# Mutating a helical minibinder against CheW

The target is the chemotaxis protein CheW from Halobacteriales. The site is formed mostly by strands, with a short helical stretch and neighboring loops.

Target sequence: MSKSVADVQVLVFRLEDKRYCVDIAHVDEIVDREKLTQLPNSKPHVEGVMDLRGTTTTIVNPKTVLELDDSETGDRVVVFDTEGEGSTGWLIDEVSQVVSVDEEELDESVESESVHGVVRRGDDFVVWLKPSAIHA

Starting minibinder, 67 residues: QLEFSEEAYERAFNAYVMIFNYFLDRRRAAGGGSGDDDDDDDLDEILEIIREIFRFLFRAYKRWRRQ

Backbone model:
């Protein structure tokens, strides 16, 4: 019971005209997009790889997995900790903010393979994503 | 020593998000139009510093949350 009192902080970002978030505990860094090296025979949502300080980071486009309009790719990258499998980064359109979310704000009734739930922030909604469903 | 506060962390993180967005947008305007001169190098250095601050903030949060 007492554990459910603590807020969870999420990183809010934008894809197209909608806002999404992930638990910031999964995030290692935020960087600007650099030149990507394409990978042959990769999955459709894999845009390529980017070198970060000598470490190869696989870059994916969440718009493809979420079946959004992916004709324009973002130029910001959120890099995740994928322990033991190297780094994965997501192309996003804009980093919005970090906010604290409590249990009353989270509606888990809309959970799916890629969605943890929906967060109500005033008159707006933010879709909370499961990173494992989007990673490469 | 000041205790960890989710509110204080949030405010610090959001300040650097605003700064990151500001300088990234300026670099895009400078580089996307033409002007590949000294302004691009300065923006790249500033953005690199901001990246390191993000790395520090994410690690600090994870360390606190693990307690």
């Amino acid at each position: 019971m007492s554990k459910s009192v603590a807020d969870v902080q999420v990183l809010v970002f934008r894809l197209e005209d909608k806002r999404y978030c992930v638990d910031i505990a999964h995030v290692d860094e935020i960087v600007d997009r650099e030149k990507l090296t394409q990978l042959p025979n990769s999955k459709p949502h894999v845009e390529g790889v980017m070198d970060l300080r000598g470490t190869t980071t696989t870059i994916v486009n969440p718009k493809t997995v979420l079946e959004l309009d992916d004709s324009e790719t973002g130029d910001r990258v959120v890099v995740f900790d994928t322990e033991g499998e190297g780094s994965t980064g997501w192309l996003i359109d804009e980093v919005s903010q970090v906010v604290s979310v409590d249990e009353e704000e989270l509606d888990e009734s809309v959970e799916s393979e890629s969605v943890h739930g929906v967060v109500r922030r005033g008159d707006d909604f933010v879709v909370w994503l499961k990173p494992s469903a989007i990673h490469a | 020593q000041l205790e960890f506060s989710e509110e204080a962390y949030e405010r610090a993180f959001n300040a650097y998000v605003m700064i990151f967005n500001y300088f990234l947008d300026r670099r895009r305007a400078a580089g996307g139009g033409s002007g590949d001169d000294d302004d691009d190098d300065d923006l790249d250095e500033i953005l690199e510093i901001i990246r390191e601050i993000f790395r520090f903030l994410f690690r600090a949060y994870k360390r606190w949350r693990r307690q």

On the target, Ile24, Ile30, Val95 and Val98 offer nonpolar surface, while Asp28, Asp32, Asp75 and Arg76 supply charges. The binder meets them with two helices, and every mutation below is in the binder. All structures and binding effects described here are computed predictions rather than measurements.

## The surface around target Ile30

F54L is predicted to be tolerated relative to the starting design, which remains the current lead. In binder helix 2, Phe54 rests against target Ile30, whereas leucine finds no lasting partner. That ring contact appears dispensable when the replacement is hydrophobic.

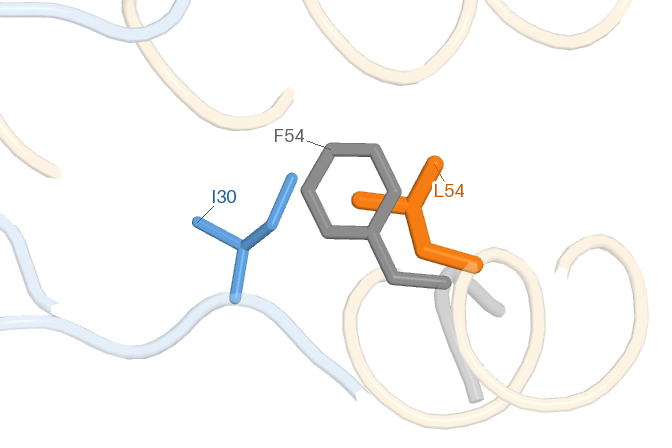
F54L beside target Ile30, with the old side chain in gray, the new one in orange and the target in blue. Dashes in these pictures mark polar contacts in a single prediction; only those that persist from model to model count as bonds in the text.

With F13V/F20S in helix 1, predicted binding is reduced. Binder Val13 keeps target Val98 but loses Ile30. Binder Ser20 trades packing against target Ile30, Val31, Asp32 and Arg76 for a hydrogen bond to Arg76. Removing both rings may sacrifice too much buried surface, though neither mutation can be blamed alone.

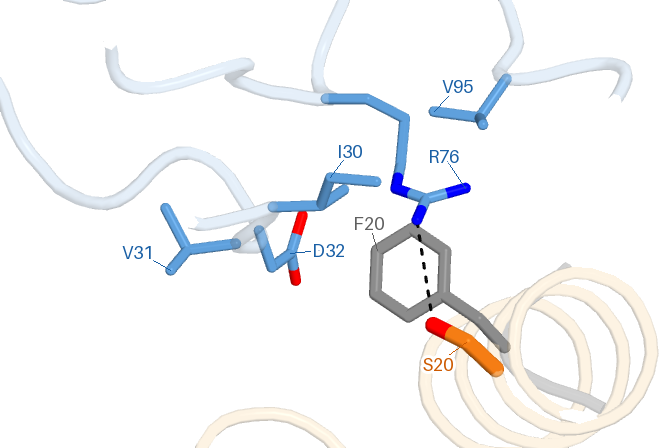
F20S with target Ile30, Val31, Asp32, Arg76 and Val95.

## Along binder helix 2

E52Q leaves predicted binding essentially unchanged. Binder Glu52 only grazes target Arg53, and glutamine holds no persistent contact, so this charge probably contributes little.

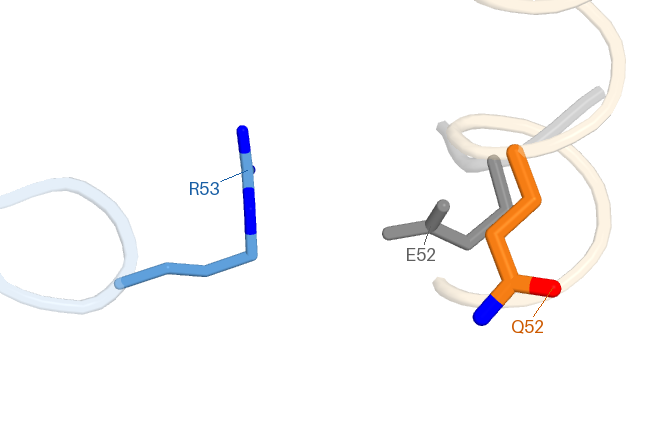
E52Q near target Arg53.

R55W/Y61V is predicted to be severely damaging. In the current lead, binder Arg55 forms a salt bridge with target Glu29 and lies against Arg53, while binder Tyr61 covers target Gln9, Ile24 and Ala25. The mutant cannot be placed reliably on CheW. Lost charge pairing, tryptophan's bulk and valine's shorter reach are all possible causes.

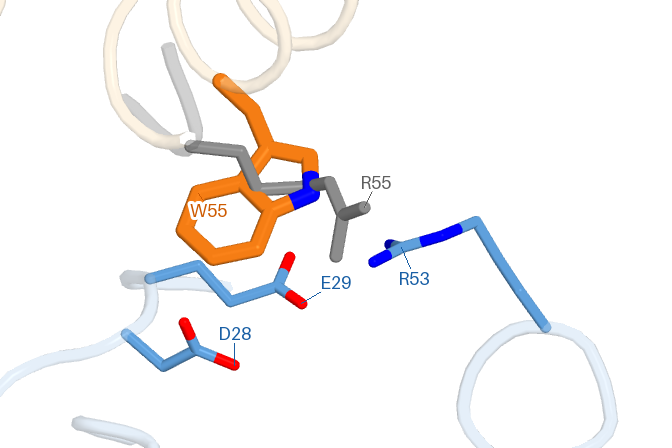
R55W with target Asp28, Glu29 and Arg53.

For F54H, the predicted effect is strongly negative. Binder Phe54 touches target Ile30, but the histidine design has no dependable bound arrangement. Since leucine is tolerated, polarity is the likelier problem: histidine may be costly to bury, whether against the target or between the binder's helices.

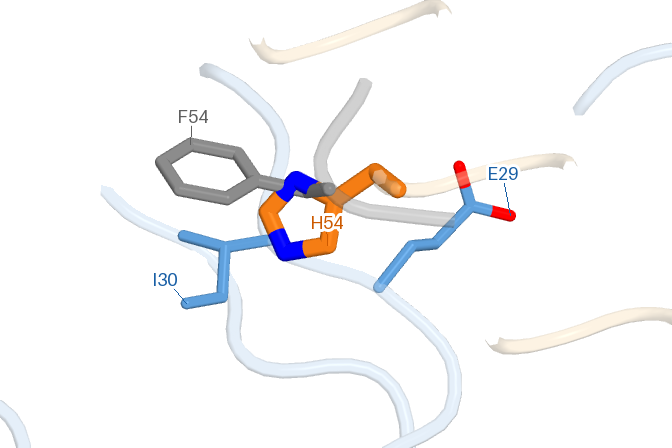
F54H beside target Glu29 and Ile30.

R65V is predicted to be tolerated, without any gain. Binder Arg65 pairs with target Asp23 and touches Ala25, and valine maintains neither interaction. This salt bridge near the helix end may be worth little because water competes for both charges. The starting design is still the current lead.

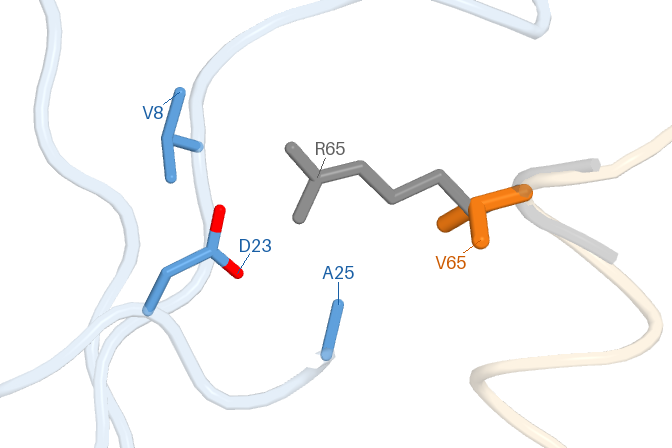
R65V with target Val8, Asp23 and Ala25.

## Binder helix 1 and the strands it faces

R28K is predicted to be advantageous, and this design becomes the current lead. Like arginine, binder Lys28 forms a salt bridge with target Asp75 while sitting near the positive Arg76. Its smaller charged group might suit that setting, but the unchanged contacts do not explain the gain.

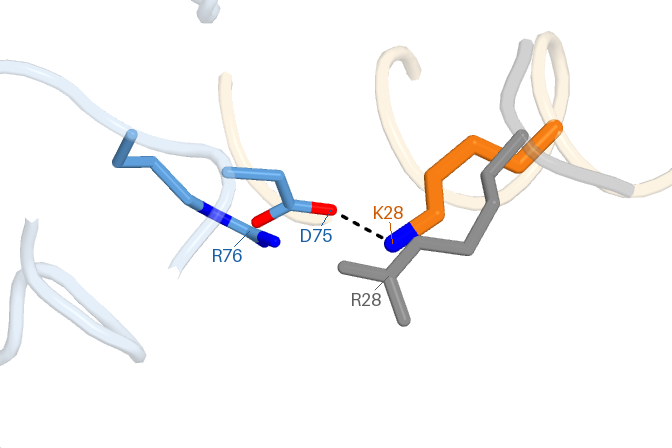
R28K near target Asp75 and Arg76.

Adding Y9W/D25F sharply reduces predicted binding. Binder Tyr9's packing against target Ile24 disappears, as does binder Asp25's salt bridge to target Arg76, and neither new ring settles against CheW. Binder Glu10 also loses hydrogen bonds to target Gln9 and Ser100. The added bulk may shift the helix, although the two effects cannot be separated.

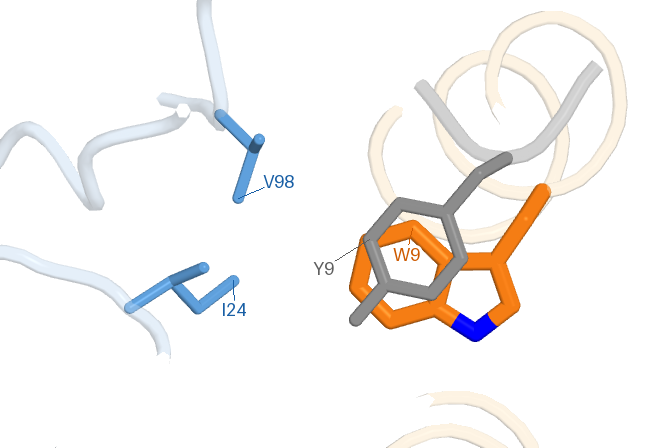
Y9W with target Ile24 and Val98.

For V17I/G31R, the predicted effect is positive, and both join R28K in the current lead. Binder Ile17 retains valine's contact with target Val95 and also reaches Gln97, while position 31 has no stable target partner before or after. Elsewhere, binder Lys62 gains a salt bridge to target Asp81, and binder Phe13 loses some packing. Isoleucine may fill the space better, but arginine could also help by stabilizing the helix relative to glycine.

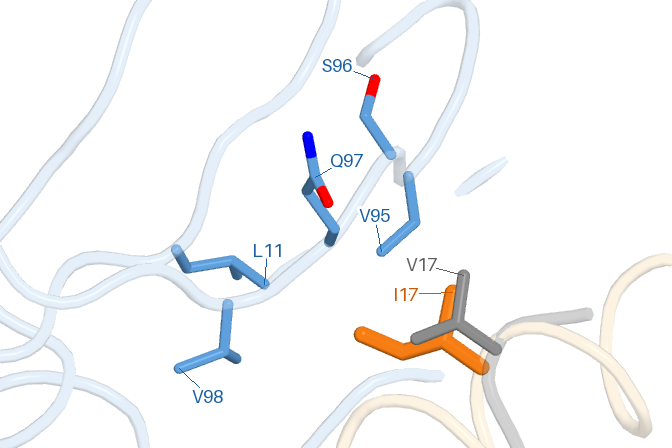
V17I among target Leu11, Val95, Ser96, Gln97 and Val98.

With L24F, predicted binding is about unchanged, so the current lead stays. Binder Leu24 lies against target Asp32 and Arg76, and phenylalanine extends to Asp75 as well. That gain may be offset as binder Phe20 loses target Asp32 and binder Asp25 loses its bridge to target Arg76.

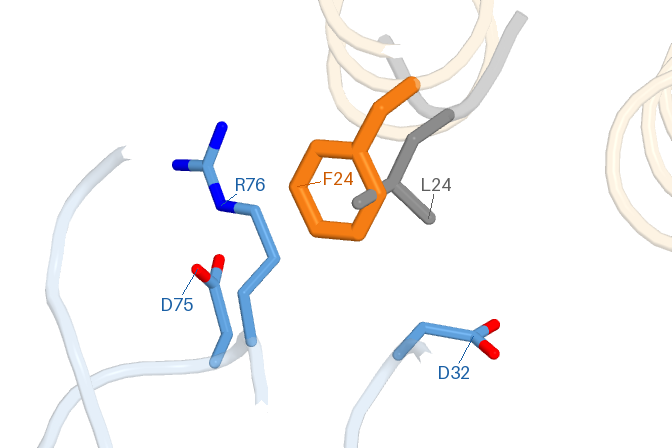
L24F with target Asp32, Asp75 and Arg76.

F20A/K28F is predicted to be tolerated and is not carried forward. Binder Ala20 gives up the ring's contacts with target Ile30, Val31, Asp32 and Arg76, while binder Phe28 replaces the salt bridge to target Asp75 with packing. Binder Tyr16 gains a hydrogen bond to the backbone of target Ile30. Either the new interactions compensate, or the old ones matter less than their extent suggests.

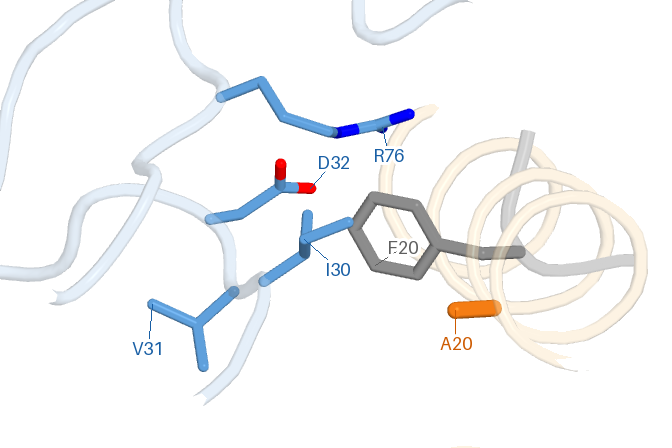
F20A beside target Ile30, Val31, Asp32 and Arg76.

## Both helices around target Ile30 and Asp32

D25E/F54H is predicted to be highly damaging. In the current lead, binder Asp25 pairs with target Arg76 and binder Phe54 meets target Ile30; the mutant's placement is too uncertain to assign contacts. Glutamate preserves the charge, and F54H alone is damaging in the starting design, so histidine is the likelier cause.

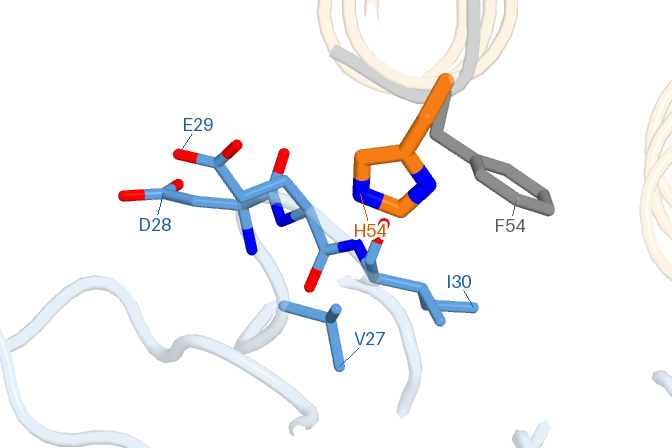
F54H laid onto the earlier design's pose, with target Val27, Asp28, Glu29 and Ile30.

With L24F/R51K, predicted binding is improved, and both mutations enter the current lead. Binder Phe24 again adds target Asp75 to its contacts. In helix 2, Lys51 preserves arginine's packing against target Val31 and its bridge to Asp32, while binder Phe58 gains target Ile24. Because L24F alone is neutral, the benefit seems to need Lys51, by itself or together with the ring.

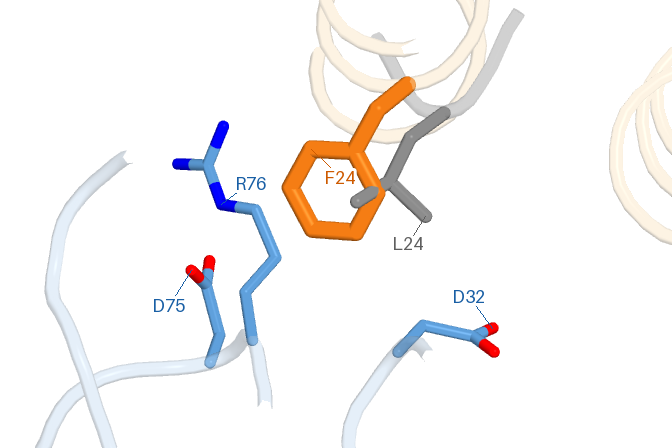
L24F from the L24F/R51K design, near target Asp32, Asp75 and Arg76.

The predicted effect of L2A/D44E is neutral, and neither mutation is kept. Binder position 2, in a loop, has no sustained target contact with either side chain. In helix 2, Asp44 also lacks a partner, whereas the longer glutamate approaches the like-charged target Asp32, apparently at little cost.

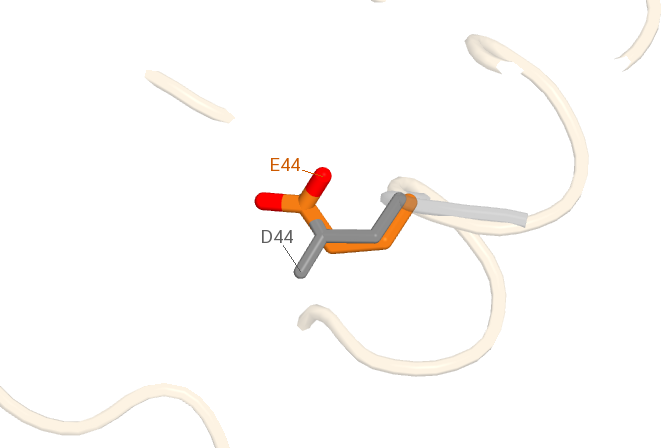
D44E, with no target residue close enough to be drawn.

## The nonpolar surface and target Gln9

I17Y/F58V greatly reduces predicted binding. Binder Ile17 normally sits against target Val95 and Gln97, and binder Phe58 spans target Ile24 and Val27 through Ile30. No trustworthy complex emerges for the mutant. Tyrosine may crowd the strand, valine may leave a cavity, or both.

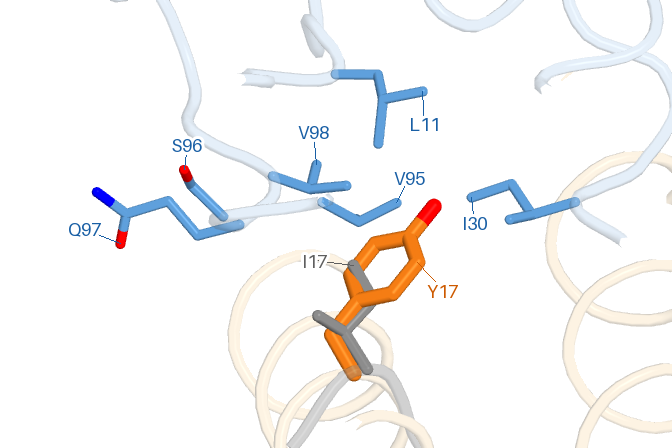
I17Y among target Leu11, Ile30 and Val95 through Val98.

E10V/Q67R is predicted to be tolerated, leaving the current lead in place. In helix 1, Val10 gives up glutamate's hydrogen bonds to target Gln9 and Ser100 but lies against Gln9 and Val98, so packing may substitute for polar contacts. The binder's terminal residue 67 has no regular partner in either form.

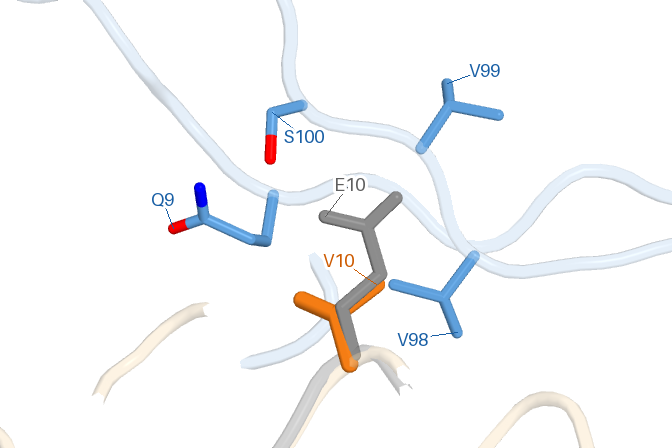
E10V with target Gln9, Val98, Val99 and Ser100.

## The interface as a whole

The best design is V17I/L24F/R28K/G31R/R51K. Its predicted binding is greatly improved over the start, and its interface is modelled with confidence.

Final sequence: QLEFSEEAYERAFNAYIMIFNYFFDRRKAARGGSGDDDDDDDLDEILEIIKEIFRFLFRAYKRWRRQ

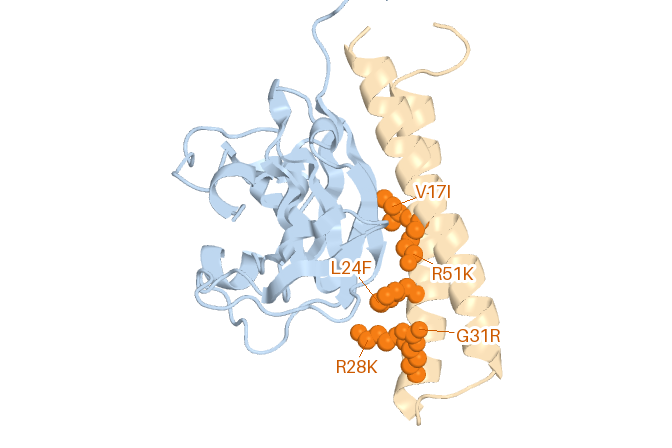
The final complex, with CheW in pale blue, the binder in pale orange and side chains that differ from the start as orange spheres.

The predictions favor a hydrophobic center. Binder Phe13 and Ile17 cover target Ile24, Val95 and Val98, while binder Phe54 and Phe58 meet the surface around target Ile30. Position 54 accepts leucine as well as phenylalanine. Binder Asn14, Asn21 and Lys62 hydrogen-bond to the target backbone, although no mutation tests them.

At the charged patch, the favored combination has binder lysines 28 and 51 facing target Asp75 and Asp32, with binder Phe24 lying across the patch and Asp25 paired with target Arg76. Binder Arg31 accompanies a predicted gain without a direct contact. Binder positions 10, 20, 52 and 65 appear more permissive, at least in some combinations.

The predictions argue most clearly against histidine at binder position 54. They also disfavor shrinking binder Phe13 and Phe20 together, placing bulkier aromatics at both 9 and 25, and pairing a large ring at 17 or 55 with the loss of the ring at 58 or 61, respectively.